User: A tryptophan sits in one strand of this site, on a bacterial protein with a transcriptional coactivator p15 (PC4) C-terminal domain.

The target: MDFSELKKAVQKQVAINEPDFIKDNPDSLNIGYMELNPTQKIIFSLSTFKGKKYFSVRNWFQAESGDWAPTKKGVNLSFDKFAEFEDMVKLFAQAVQLDK

The starting nanobody: QVQLVESGGGSVQAGGSLRLSCAASGTTVDSADLGWFRQAPGKEREGVAALLPDQPLTYYADSVKGRFTVSLDNAKNTVYLQMNSLKPEDTALYYCAATTEGDEDRPVLTGYEYWGQGTQVTVSA

Backbone model:
């Protein structure tokens, strides 16, 4: 499935939490975000580059102009790494639950 | 010594297309943070598009999203800016920029070390 088809399918079938402060881009789709503080967020997104698909967890910063832009803090991983990533999140869940 | 040379500017009617090129030497385009900037007369220079190939990451200013596309060609060591659906507001001197020491804490399109001389784009109504 090419990225434009995937993007349409996700927008129809997935209850994504789009950040309304970031405008749409043909080469990406924002899935959701986490607040860090008033001027910083972690954006979870899908993207395409040179015909490959990536999922991303990335810090975004609000400049003095009020515009939001990504920073170099983050990772982009190809889709074939997602199952491995999900397994690591499950390990995080187990480990974090032990903190008492 | 990093050098950047832009080309491909010119005059077009609104709705037209142009492709800008930025030939690099002294670094490889896939190992640097790349950006396109523009400056209209009497205005401050503004960032237009960023390409960070090692991430990979592309970013576009809101004014050009969906119309402009940044890409690279490793064999020619060249960065491109494809500009479609051009508007008179896109009239400016366009610069290619690069850095090998980007600040991770700041947004893309900041802190660029190397700059080309610019190529003029003029869009008539």
């Amino acid at each position: 499935m090419d990225f434009s088809e995937l993007k349409k399918a996700v927008q129809k079938q997935v209850a994504i939490n789009e950040p309304d402060f970031i405008k749409d881009n043909p080469d990406s789709l924002n899935i959701g975000y986490m607040e860090l503080n008033p001027t910083q967020k972690i954006i979870f997104s899908l993207s395409t580059f040179k015909g490959k698909k990536y999922f991303s967890v990335r810090n975004w910063f609000q400049a003095e102009s009020g515009d939001w832009a990504p920073t170099k803090k983050g990772v982009n991983l190809s889709f074939d790494k997602f199952a491995e990533f999900e397994d690591m999140v499950k390990l995080f869940a187990q480990a974090v639950q032990l903190d008492k | 010594q990093v050098q950047l040379v832009e080309s491909g500017g010119g005059s077009v009617q609104a709705g037209g297309s142009l492709r800008l090129s930025c030939a690099a030497s002294g670094t490889t385009v896939d190992s640097a943070d790349l950006g396109w900037f523009r400056q209209a007369p009497g205005k401050e220079r503004e960032g237009v598009a960023a390409l960070l190939p090692d991430q990979p990451l592309t970013y576009y200013a809101d004014s050009v999203k969906g119309r402009f596309t940044v890409s690279l060609d490793n064999a020619k060591n060249t960065v491109y800016l494809q500009m479609n659906s051009l508007k008179p507001e896109d009239t400016a001197l366009y610069y290619c920029a690069a850095t090998t020491e980007g600040d991770e804490d700041r947004p893309v399109l900041t802190g660029y070390e190397y700059w080309g001389q610019g190529t003029q784009v003029t869009v008539s109504a």

How do they meet?

Advisor: Numbering each chain sequentially, that tryptophan is the target's W60, met by the nanobody's Y59. The nanobody's CDR2 also covers the target's F49, Y54 and R58, while CDR3 lies along the target's P70–K73 loop. All structures here, and all verdicts on binding, are computed rather than measured.

User: What does P56L/R106M do to the nanobody?

Advisor: It comes out ahead in the prediction and becomes the running best. In CDR2, L56 keeps proline's contacts with the target's F49 and Y54 and its backbone hydrogen bond to N76, and adds packing against N76. In CDR3, M106 only grazes the target, as arginine did. Better packing may help, but neither change is isolated.

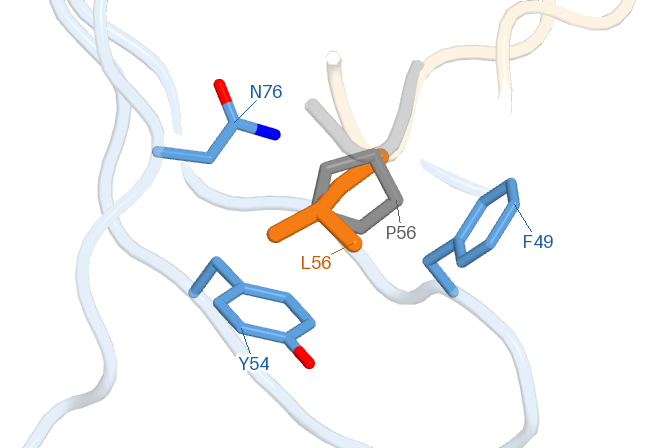
P56L beside the target's F49, Y54 and N76, with the old side chain gray, the new orange and the target's residues blue. Dashes in these pictures mark polar contacts in a single prediction; a bond that most other predictions lack is treated as absent in the text.

User: Building on that, what about L51N/T58I/V108F?

Advisor: Predicted affinity is far lower, and no reliable complex emerges. The nanobody's L51 and T58 rest on the target's F49, and V108 packs and hydrogen-bonds with the target's P70. Lost hydrophobic contact or added bulk could be responsible.

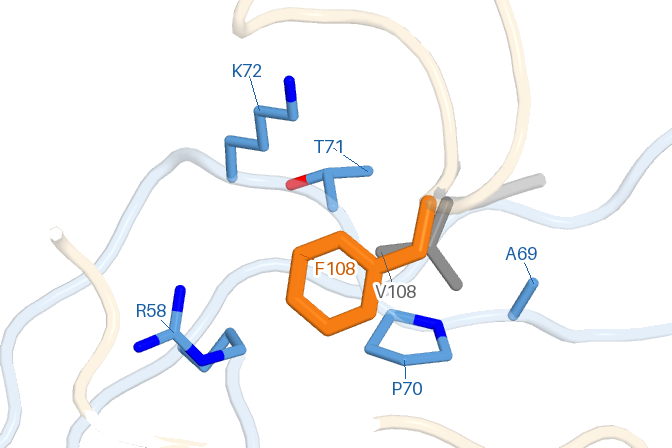
V108F near the target's P70, T71 and K72.

User: And D33Q/L56Y/P107M?

Advisor: Computed binding goes down sharply. Y56 keeps leucine's contacts, but neutral Q33 in CDR1 loses the salt bridge to the target's K72, and M107 loses proline's packing on the target's F61 and A69. Those losses are the likelier causes.

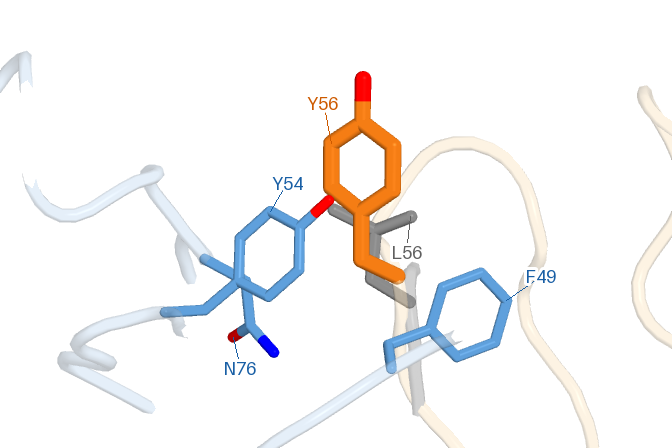
L56Y with the target's F49, Y54 and N76.

User: How does Y59W/E104I fare?

Advisor: It is predicted to bind much worse. W59 still meets the target's W60, A69 and P70, but lacks tyrosine's hydrogen bond to the W68 backbone. I104 puts a hydrocarbon in place of an acid beside the target's K72 and K73. The larger ring or the lost charge may be at fault.

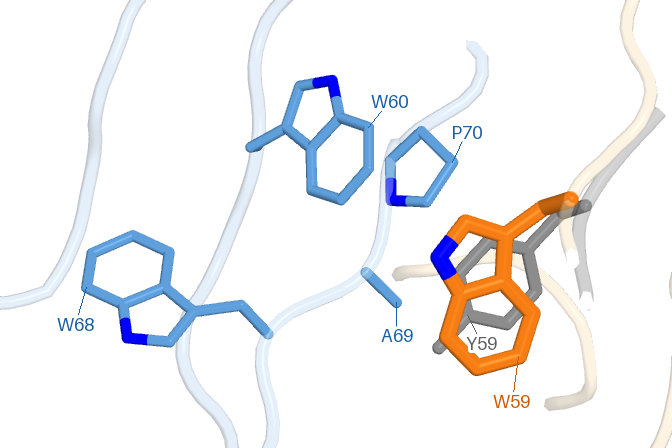
Y59W with the target's W60, W68, A69 and P70.

User: What happens with L56P/T110E/E113D?

Advisor: This variant comes out behind in the prediction. Restoring proline removes the packing on the target's N76, and the neighbouring Q55 loses contacts with the target's R58 and K72. The CDR3 residues E110 and D113 make little or no contact, so suspicion falls on proline.

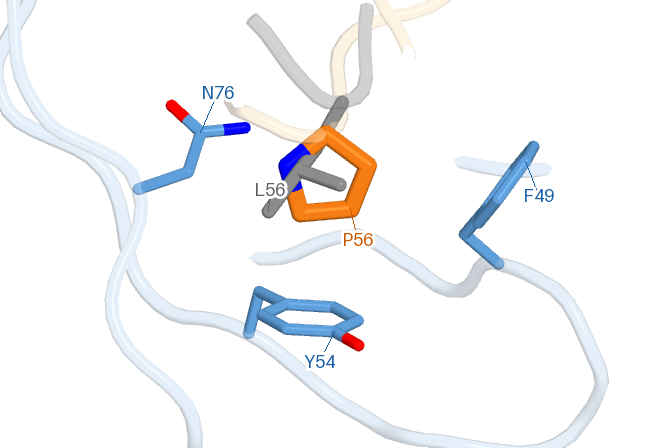
L56P with the target's F49, Y54 and N76.

User: What about L57E/Y59F?

Advisor: The pair is predicted to weaken binding greatly, leaving no trustworthy pose. The nanobody's L57 lies against the target's R58 and P70, where glutamate might pair with arginine but gives up hydrophobic cover. F59 drops only a hydroxyl, though this variant cannot separate the two changes.

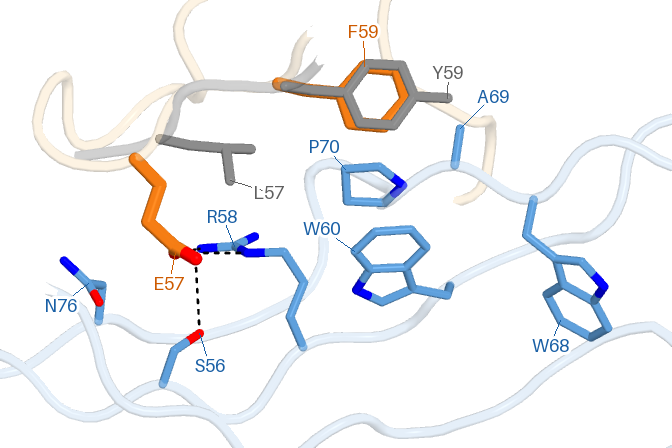
L57E and Y59F near the target's R58, W60, W68 and P70.

User: And L56K/E104N?

Advisor: Computed binding stays about level, so the running best remains P56L/R106M. K56 still lies on the target's F49 and Y54, presumably using its hydrocarbon stem, and N104 still touches the target's K72. Neither the packing on N76 nor the acid at nanobody position 104 seems essential.

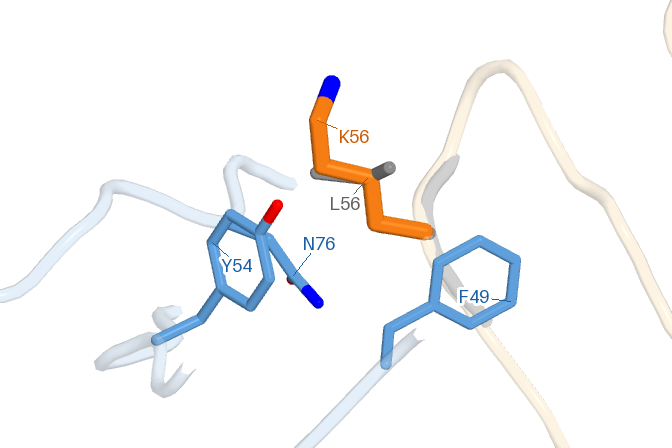
L56K with the target's F49, Y54 and N76.

User: Where does L57I/P107N land?

Advisor: Far behind in the prediction, without a dependable pose. Isoleucine branches closer to the backbone than leucine and may fit the target's R58 and P70 poorly. Asparagine replaces a rigid, nonpolar ring that rests on the target's F61 and A69.

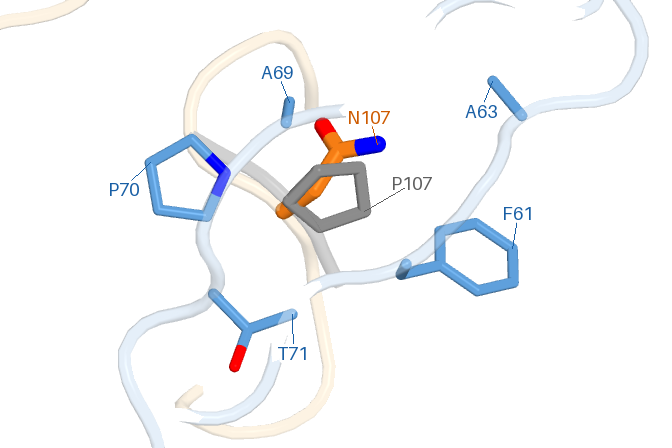
P107N near the target's F61, A69 and P70.

User: What comes of D33W/T58H/P107F?

Advisor: Predicted affinity is much lower, and the pose is uncertain. Three larger rings replace compact nanobody residues that meet the target's K72, F49 and F61, respectively. Crowding and loss of the K72 salt bridge are both plausible causes.

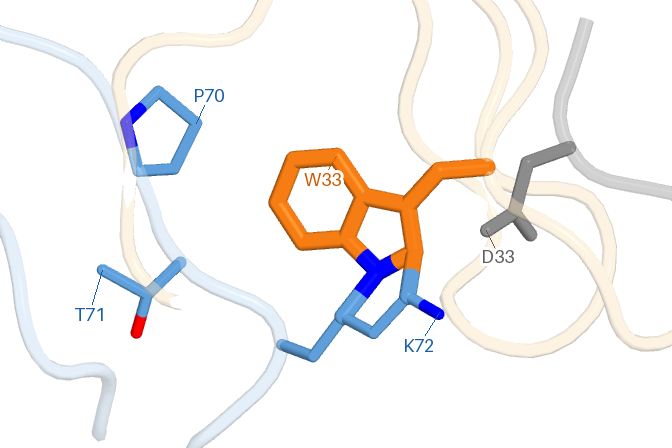
D33W near the target's P70, T71 and K72.

User: How about L57K/P107N?

Advisor: Computed binding goes down steeply, with no convincing complex. Lysine would bring positive charge beside the target's R58, and the proline against the target's F61 is lost again. Either might be enough.

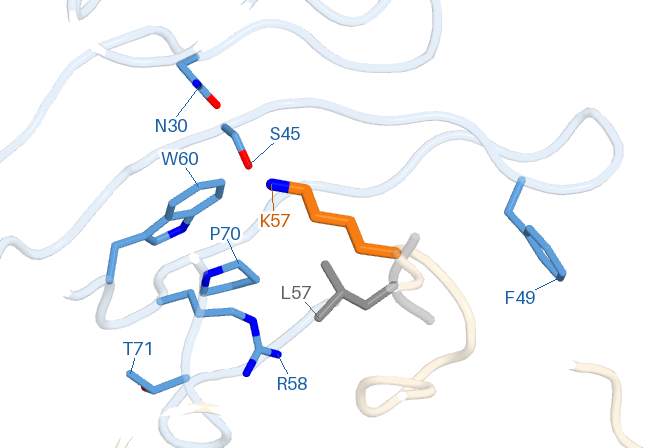
L57K near the target's R58, W60 and P70.

User: And T99V/E101K/M106E, all in CDR3?

Advisor: This variant is predicted to bind far worse, which the contacts don't explain. Nanobody positions 99 and 101 make no lasting contact before or after, and E106 only brushes the target's T71 and K72.

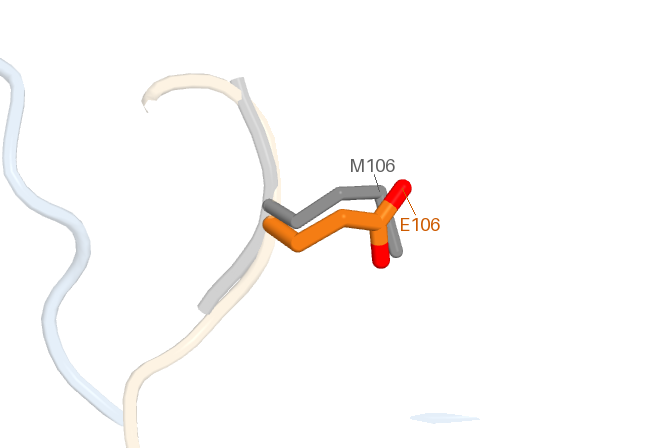
M106E, with no target residue close enough to be drawn.

User: What does L56H/Y59F/D105S do?

Advisor: It is predicted to strengthen binding and becomes the running best. H56 stays on the target's F49 and Y54, and F59 keeps the packing on W60, A69 and P70 without the hydrogen bond to W68. S105 gives up a salt bridge to the target's K73. Meanwhile, backbone hydrogen bonds form from the nanobody's Q55 to the target's N76 and from its E104 to the target's K72, though Q55 loses other contacts. The new bonds may outweigh the losses, but no single change can be credited.

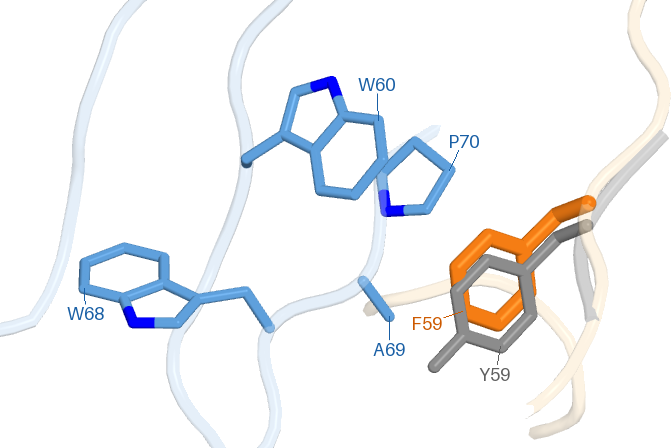
Y59F with the target's W60, W68, A69 and P70.

User: From there, what about P53S/P107V?

Advisor: Predicted affinity is far lower, with no reliable pose. The nanobody's P53 hardly reaches the target's F49, whereas P107 rests on the target's F61. Removing two prolines may loosen both CDR2 and CDR3.

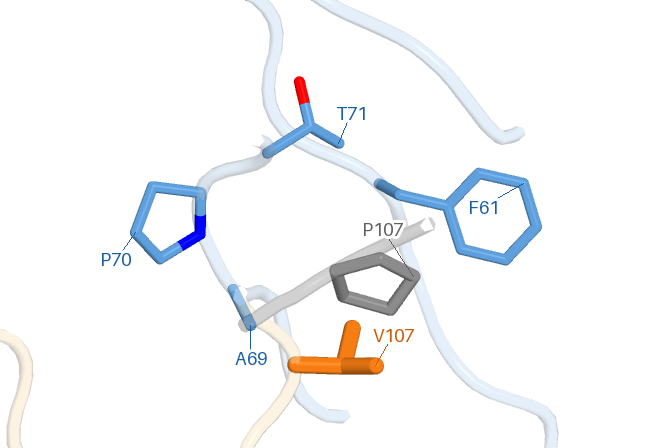
P107V laid onto the earlier design's pose, near the target's F61, A69 and P70.

User: And L57H/F59Y/V108I?

Advisor: It comes out well behind in the prediction, and its placement is uncertain. All three nanobody positions touch the target's P70. Tyrosine fits earlier designs, so polar H57 or larger I108 seems more suspect.

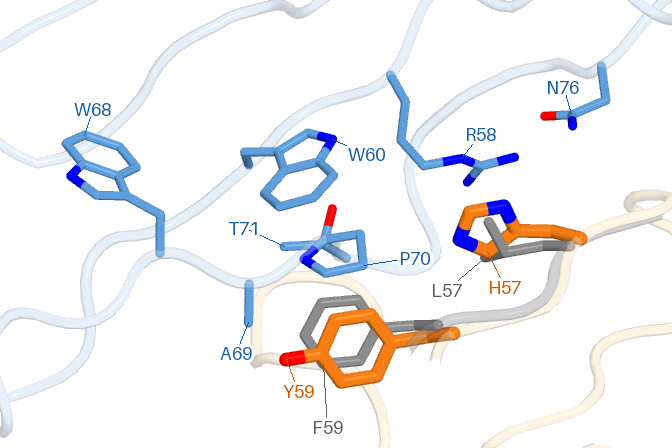
L57H and F59Y near the target's R58, W60 and P70.

User: How does F59L/S105V do?

Advisor: It is predicted to weaken binding severely, and no dependable complex forms. S105 only skims the target's T71 and K73, so the likelier cause is losing the flat ring against the target's W60, A69 and P70.

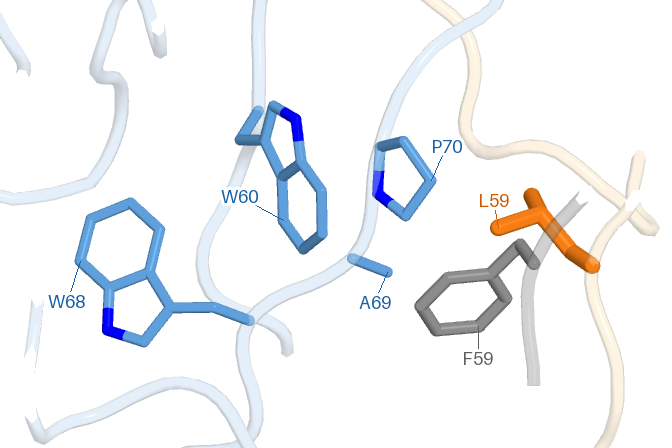
F59L with the target's W60, W68, A69 and P70.

User: What about H56P/E104D?

Advisor: Computed binding goes down, even though D104 gains a salt bridge to the target's K72. P56 keeps histidine's contacts, but the nanobody's Q55 loses its hydrogen bond to the target's N76. As before, proline may restrict this stretch of CDR2.

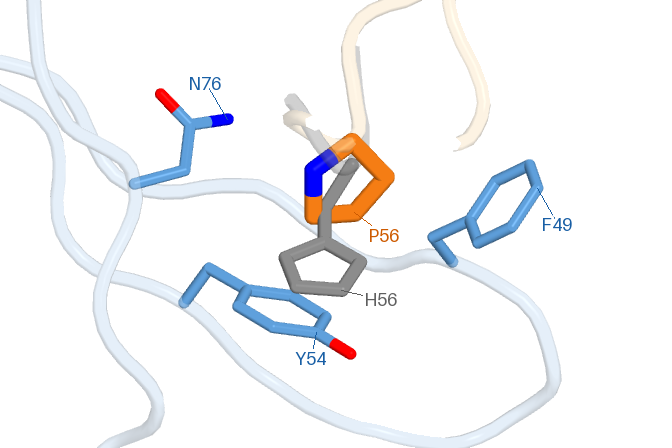
H56P with the target's F49, Y54 and N76.

User: And L57H/E104D/P107T?

Advisor: This variant is predicted to bind much worse, with no credible pose. D104 allows a complex in the previous variant, which points toward losing leucine against the target's R58 and P70, or proline against its F61.

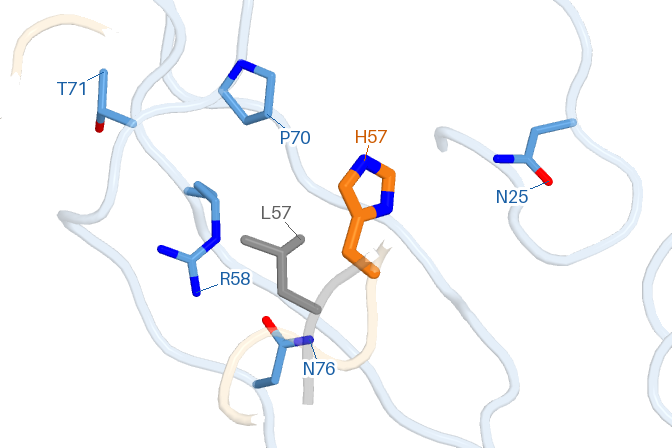
L57H near the target's R58, P70 and T71.

User: Which design is best overall?

Advisor: The one carrying P56H/Y59F/D105S/R106M relative to the start. Its predicted affinity is higher than the starting nanobody's, and its modelled interface is moderately confident.

Its sequence: QVQLVESGGGSVQAGGSLRLSCAASGTTVDSADLGWFRQAPGKEREGVAALLPDQHLTFYADSVKGRFTVSLDNAKNTVYLQMNSLKPEDTALYYCAATTEGDESMPVLTGYEYWGQGTQVTVSA

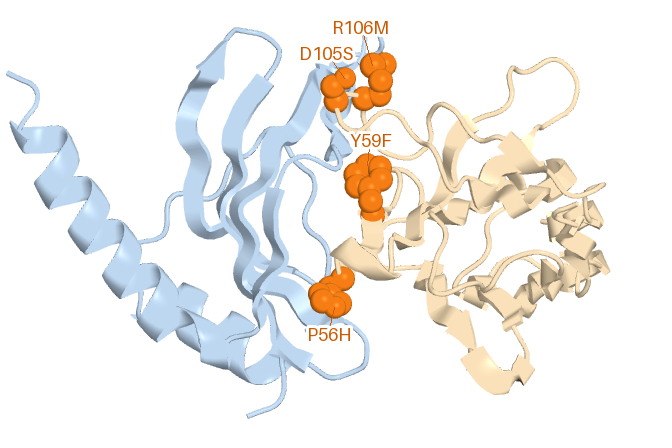
The final complex, with the target pale blue, the nanobody pale orange and side chains that differ from the start as orange spheres.

User: So what does this target want from a binder?

Advisor: The predictions favor nonpolar packing around the target's P70: leucine at nanobody position 57, phenylalanine or tyrosine at 59 against the target's W60, and valine at 108, along with proline at 107 against the target's F61. Every variant replacing L57 or P107 falls far behind, though always with other changes.

Nanobody position 56, over the target's F49 and Y54, accepts leucine, lysine or histidine, while proline appears less suitable. The predictions also favor keeping the nanobody's L51 and T58 on the target's F49, its D33 paired with the target's K72, and the backbone hydrogen bonds to the target's P70 and N76.

They disfavor charge at nanobody position 57 and extra bulk at 59, 107 or 108. Salt bridges from CDR3 are no guarantee, since the best design gives one up and a variant that gains one falls behind.